Q: A phenylalanine in one of the target's loops lies against the first helix of a 65-residue minibinder. The target is a CRAL/TRIO N-terminal domain-containing protein from Cellia, possibly just one domain of it.

Target: MANLRPLVPELAAKARNELNEVATRIPEDLATLRAWLLKQPHLNPRTDDQFLVNFLRGCKYSLEKTKEKLDNYYTVKTAIPEFFDNRDPDNESLQNYMSFGVNLPLPHTLESDGPRFMLVRMGAYDASKYSIVDVMKVCYMITDLLLVDDDSSIIAGHMVLVDLRGLTFAGLSQFNPTFIK

Starting binder: SKYEPVVLVKIPGSPVTALIIALLIAKIVMSDDEEIKEESQKELDEVLEEQGGGVTIQTTIFPKN

This is the structural model for those sequences.
């Protein structure tokens, strides 16, 4: 039996019916992932049951897609350090950015098995000091927290409302999605 | 303006991907440069293909009533 956070009944049903979760097969899937991860020493991966099951859930228990997502998760963190450095909560610039309320995950879902709502206010930051790169950096940081802690986010996905008021094309020109992928 | 320029993205995956989708739509809508529009549309199509479905996008602004 894997050591997992209990799910509310509605999320447990969604995991079974939509994500192909079969509780009795989880230990075998975890063993397969761990065997594969041992052959990837450059990743230095987190391997606890809950973390790996979160990836399995996100990939509908496809082992091949889960391996790809795990590889990509660590590759992105090492390839784009500007998005993953300076995550210290004592960072004064990060604290100032967070005070504008640009990236706001909402504390409640509308339904017990519903998606995590997130508001992104593209015009809320001081554009003389920050850019879309910073918005993306904070979005990655919040996503990492949701990946660890938020079953609604993992199982039911996201509803993201992006408010473009105040965004200029000049600000947008710094956005390059190919680099961030 | 009567409308709030808002993009609503429902996605089974990462909210980062949702933000990327919204920003690509913004580039397509806001740019006067046809090459940038074409590049942004190509990038949007690639992101949506990689998601494999389950993405719902609404670009209608909810008006202030």
């Amino acid at each position: 039996m894997a050591n997992l956070r209990p799910l509310v009944p509605e999320l447990a049903a969604k995991a079974r019916n939509e994500l192909n979760e079969v509780a009795t097969r989880i230990p075998e899937d975890l063993a397969t992932l761990r065997a594969w991860l041992l052959k990837q020493p450059h990743l230095n991966p987190r391997t606890d049951d809950q973390f790996l099951v979160n990836f399995l859930r996100g990939c509908k228990y496809s082992l091949e897609k889960t391996k790809e997502k795990l590889d990509n998760y660590y590759t992105v963190k090492t390839a784009i350090p500007e998005f993953f450095d300076n995550r210290d909560p004592d960072n004064e610039s990060l604290q100032n950015y967070m005070s504008f309320g640009v990236n706001l995950p909402l504390p409640h879902t509308l339904e017990s098995d519903g998606p995590r709502f997130m508001l992104v206010r593209m015009g809320a930051y001081d554009a003389s000091k920050y850019s879309i790169v910073d918005v993306m950096k904070v979005c990655y940081m919040i996503t990492d927290l949701l990946l660890v802690d938020d079953d609604s986010s993992i199982i039911a996905g996201h509803m993201v409302l992006v408010d473009l008021r105040g965004l200029t094309f000049a600000g947008l020109s710094q956005f390059n999605p190919t680099f961030i992928k | 303006s009567k409308y709030e320029p808002v993009v609503l993205v429902k996605i089974p995956g990462s909210p980062v991907t949702a933000l990327i989708i919204a920003l690509l739509i913004a580039k397509i809508v806001m740019s006067d440069d046809e090459e940038i529009k074409e590049e942004s549309q190509k990038e949007l199509d690639e992101v949506l293909e990689e998601q494999g479905g389950g993405v719902t996008i609404q670009t209608t602004i909810f008006p202030k009533n």

How do the two fit together?

A: That phenylalanine, F175, belongs to a largely hydrophobic surface covered by the binder's first helix. The binder's first strand pairs with the target's strand from H158 onward, and its second helix reaches P177. Residues numbered above 100 are the target's, and the rest are the binder's. Structures and binding changes alike are computed, not measured in the lab.

Q: V6, in the first strand, rests on L161. Which direction does predicted binding move with V6I?

A: Nowhere; it stays about flat. Isoleucine keeps L161 and also reaches D163, but extra carbon beside a charged group probably offers little. The starting binder stays.

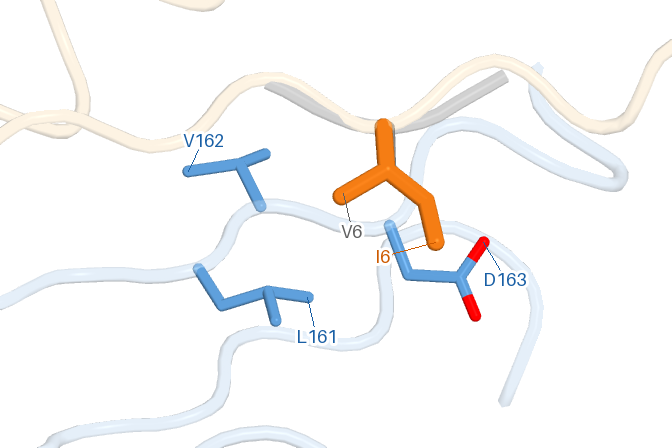
V6I near L161, V162 and D163, with the old side chain gray, the new one orange and target residues blue. In every panel, a dashed line is a polar contact in that particular model; the text goes by what most predictions agree on, which may be fewer bonds.

Q: E43, in the second helix, touches P177 and hydrogen-bonds to T178. Is modelled binding enhanced by E43L?

A: No, essentially unaltered. Leucine keeps P177 but cannot make the hydrogen bond, which suggests that bond is dispensable.

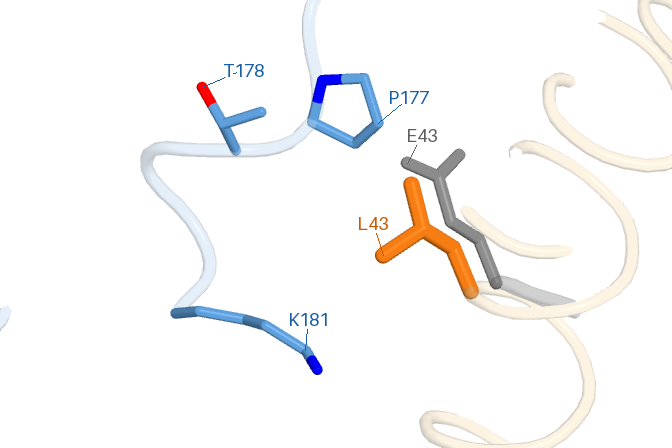
E43L beside the target's P177, T178 and K181.

Q: P15, early in the first helix, meets M118, T143 and H158. Is P15F predicted to weaken or strengthen the association?

A: It weakens it. Phenylalanine adds C139 and I142 to those contacts, but its ring may crowd a spot that suits compact proline.

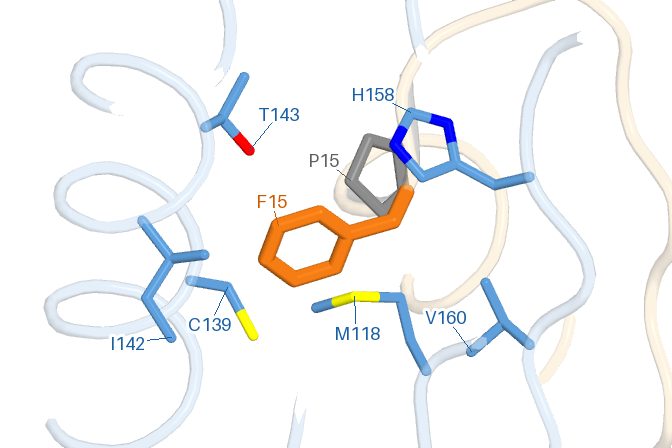
P15F among the target's M118, C139, I142, T143, H158 and V160.

Q: F62, in the second strand, has no steady contact with the target. Up, down, or flat: computed binding after F62L?

A: Flat. Leucine makes no lasting contact either, so the swap probably matters little to the interface.

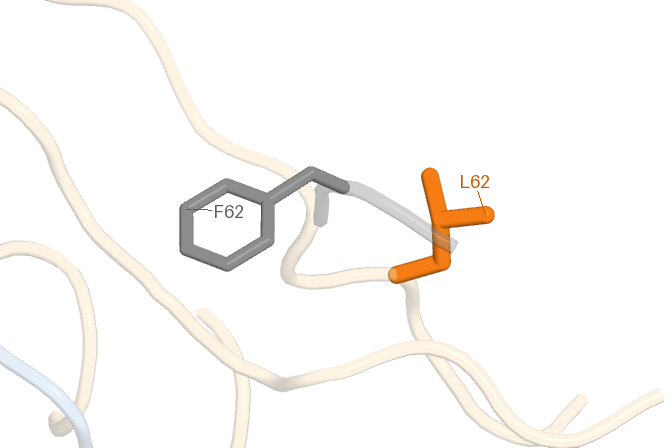
F62L, with the old binder overlaid on the new pose and no target residue close enough to draw.

Q: A26, in the first helix, sits against L164 and L172. Is A26S expected to make the binder stickier?

A: No, likely less sticky. Serine keeps L172 but loses L164. A hydroxyl is probably a poor match for two leucines.

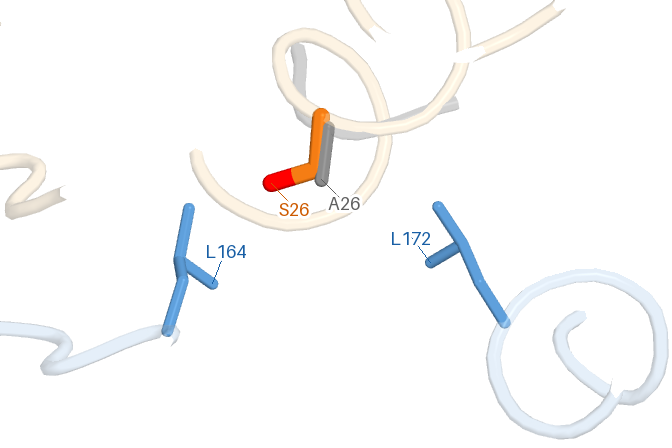
A26S next to the target's L164 and L172.

Q: A18, on the same helix, touches V160. Which way does predicted binding move with A18T?

A: Sharply downward. No reliable pose emerges, so there are no new contacts to read. Branched threonine may be too large where the helix lies on the target's strand.

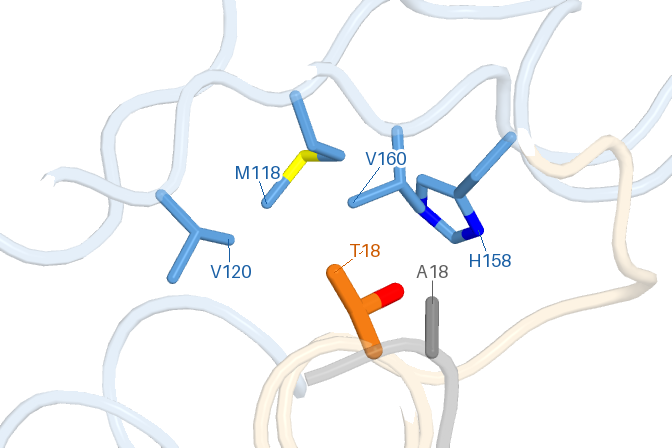
A18T with the target's M118, V120, H158 and V160.

Q: A22, one turn along, lies on V162. Does A22I enhance modelled binding?

A: No, it diminishes it. Isoleucine touches both V162 and L164, but A26 loses L164 and L24 loses P177. The added bulk plausibly nudges the helix out of place.

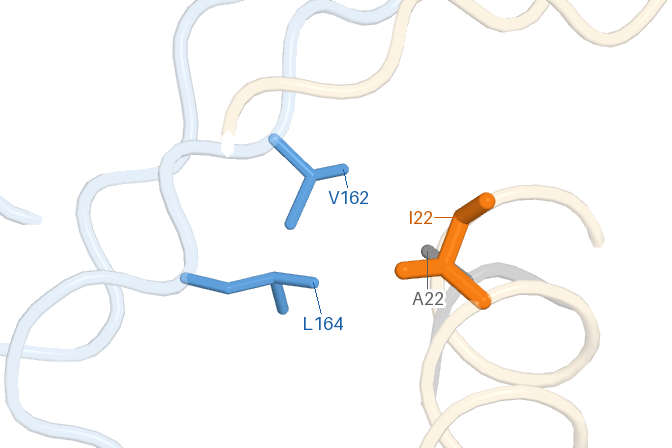
A22I against the target's V162 and L164.

Q: G13, in the loop before that helix, hydrogen-bonds to H158 through its backbone. Does G13S weaken or strengthen the predicted association?

A: It strengthens it, making this the best design so far. Serine itself only grazes H158. Elsewhere, E4 gains a hydrogen bond to the G166 backbone, V6 meets R165 and L23 meets I132, while L23 leaves M122, M30 leaves T168 and the E46 salt bridge to K181 disappears. Serine may restrain the flexible loop, though its own contacts do not explain the gain. The next designs carry G13S.

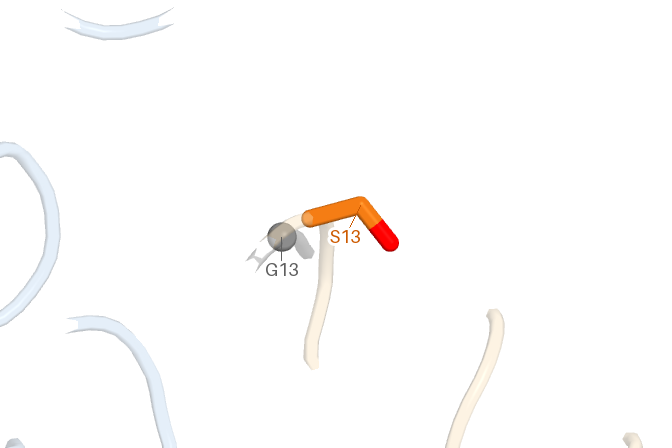
G13S, with no target residue near enough to be drawn.

Q: L24, in the first helix, lies against F175 and P177. Up, down, or flat: computed binding after L24F?

A: Far down. Phenylalanine touches the same residues, so contacts alone do not explain it. A rigid ring may fit this loop less well than leucine.

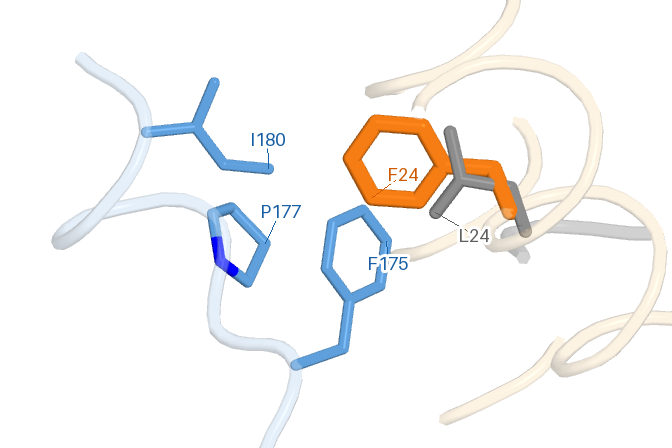
L24F beside the target's F175, P177 and I180.

Q: K27, a turn further on, lies along L172 and hydrogen-bonds to the F175 backbone. Is K27H predicted to make the binder stickier?

A: No, likely far less sticky, and the complex has no dependable pose. Histidine probably lacks the reach to replace lysine's amine at that backbone carbonyl.

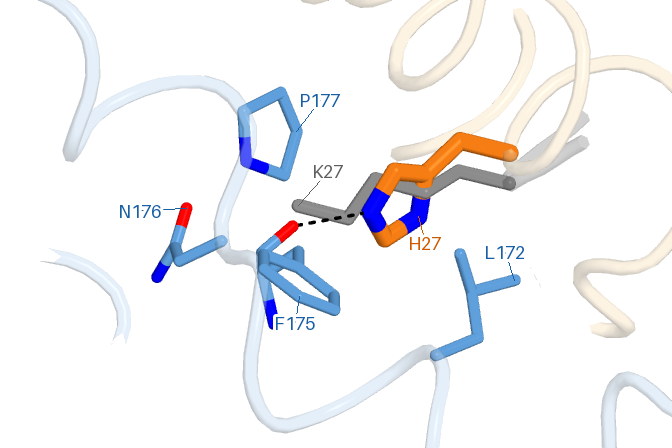
K27H near the target's L172, F175, N176 and P177.

Q: I11, in the first strand, pairs backbone to backbone with H158. Where does modelled binding go with I11H?

A: Downward. The pairing survives and histidine touches M159, but L8 loses M159. Isoleucine favors strands more than histidine does, so it may hold this segment in better shape.

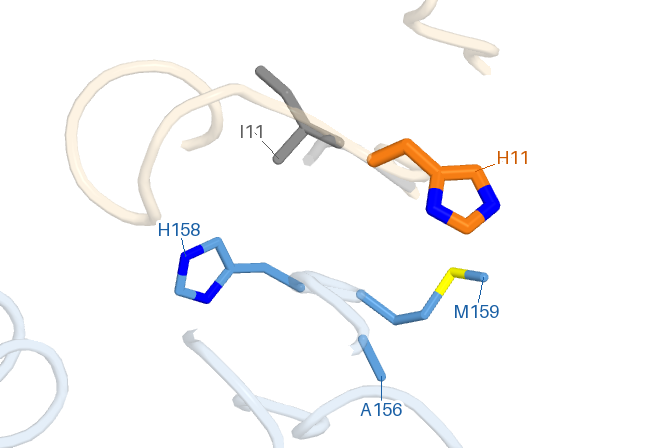
I11H alongside the target's A156, H158 and M159.

Q: Back to K27, with its L172 contact and its bond to F175. Is predicted binding enhanced by K27V?

A: No, greatly diminished. Valine keeps L172 but loses the hydrogen bond, and E4, V6 and L23 lose the contacts gained with G13S. Together with histidine, this suggests the position needs length and a hydrogen-bond donor at the tip.

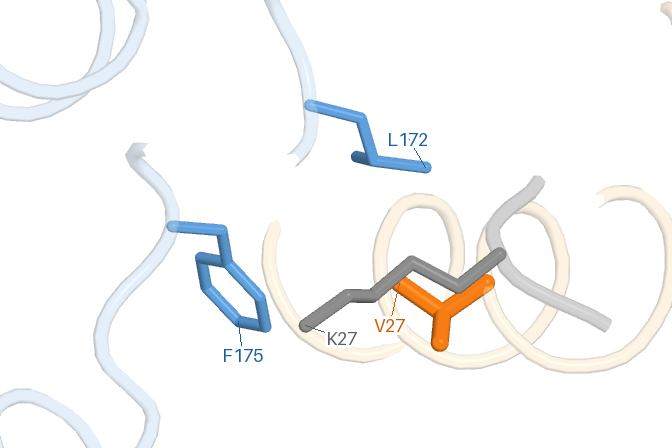
K27V with the target's L172 and F175.

Q: P5, in the first strand, touches L164 and pairs with its backbone. Is P5K expected to weaken or strengthen the association?

A: It weakens it. The backbone bond stays, but lysine leaves L164 for R165, which loses E4 and V6. Placing a positive charge beside arginine and giving up proline's rigidity could both contribute.

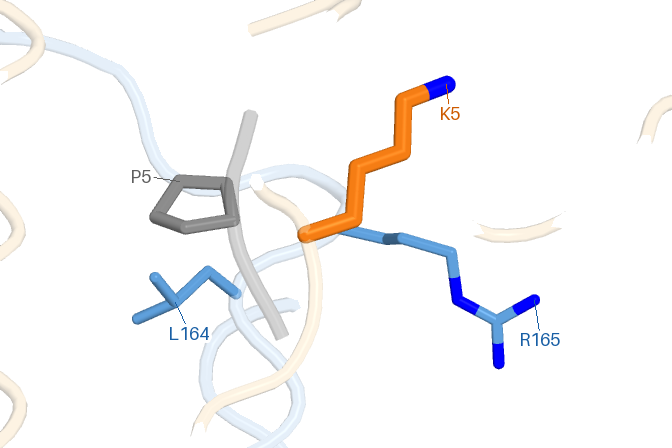
P5K by the target's L164 and R165.

Q: Its neighbor E4 touches R165 and hydrogen-bonds to the G166 backbone. Up, down, or flat: computed binding after E4H?

A: Flat. Histidine drops the hydrogen bond and rests on L164 and R165, so an acid seems optional here. The best design so far keeps E4.

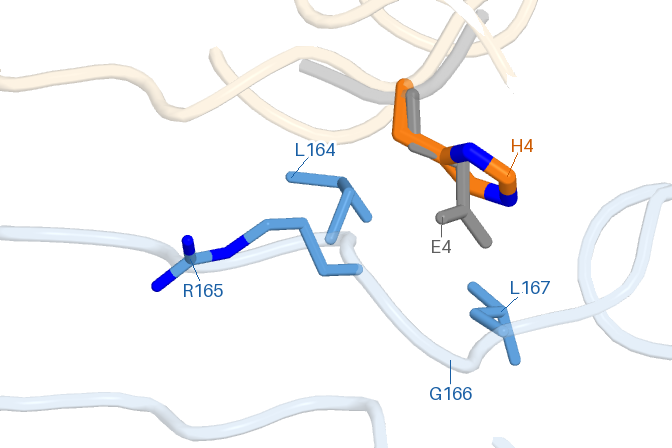
E4H near the target's L164, R165, G166 and L167.

Q: A26 again, against L164 and L172. Is A26V predicted to make the binder stickier?

A: No, likely much less sticky. Valine keeps both leucines and E4 gains a salt bridge to R165, but the bonds from K27 to F175 and from E4 to G166 disappear. With serine also unfavorable, this spot seems to need something both small and nonpolar.

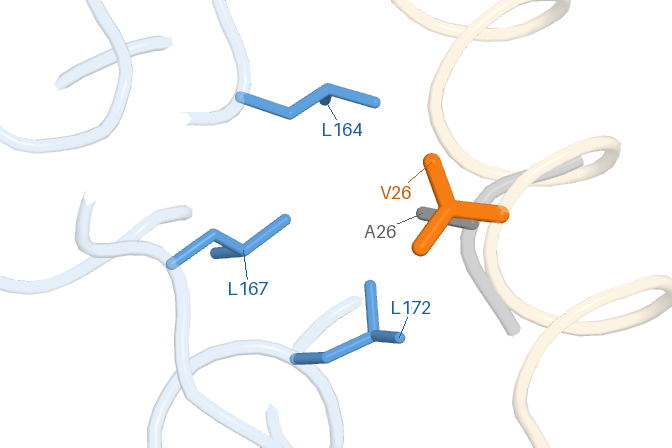
A26V among the target's L164, L167 and L172.

Q: In the best design so far, E43 touches only P177. Which direction does modelled binding move with E43Q?

A: Upward, and the mutation is kept. Glutamine retains P177 and hydrogen-bonds to N176. Its amide can donate a hydrogen bond, unlike charged glutamate or leucine, which may explain the gain. Leucine's flat result came before G13S, though, so that comparison is imperfect.

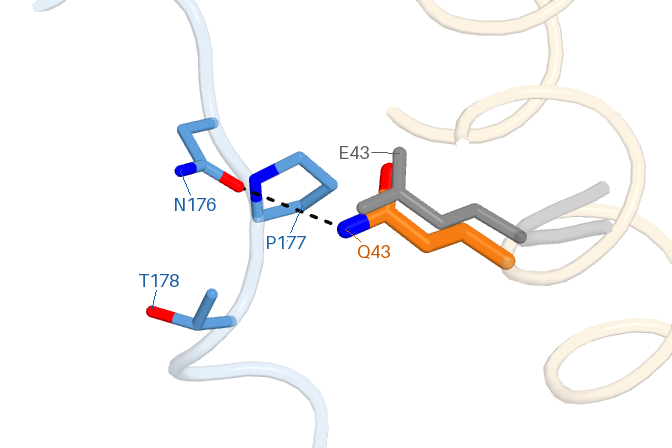
E43Q beside the target's N176, P177 and T178.

Q: Which design is best overall?

A: G13S/E43Q, which has a confidently modelled interface and is predicted to bind far better than the starting binder.

Final binder: SKYEPVVLVKIPSSPVTALIIALLIAKIVMSDDEEIKEESQKQLDEVLEEQGGGVTIQTTIFPKN

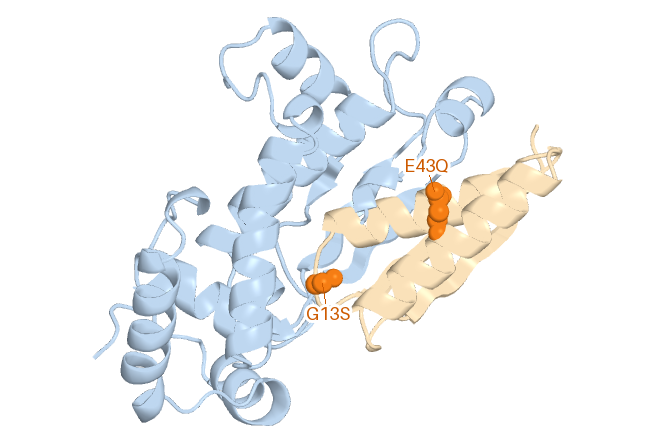
The whole final complex, with the target pale blue, the binder pale orange and the mutated side chains as orange spheres.

Q: What does this target want from a binder?

A: The predictions favor a strand that pairs through P5, V7, V9 and I11 with the target's L164, V162, V160 and H158, keeping proline at 5 and isoleucine at 11. Serine is preferred to glycine in the loop at 13.

Along the first helix, they favor compact P15, alanines at 18, 22 and 26, and leucine at 24 against F175 and P177. V16, L19, I20 and L23 cover the hydrophobic surface too, though they are not varied here. Position 27 does best with lysine reaching the F175 backbone, and 43 with a neutral amide facing N176. Positions 4, 6 and 62 tolerate the swaps tried.

The changes to avoid are extra bulk at 15, 18, 22, 24 or 26, a hydroxyl at 26, a shorter side chain at 27 and lysine at 5 beside R165. On this surface, close fit appears to matter more to predicted binding than touching more residues.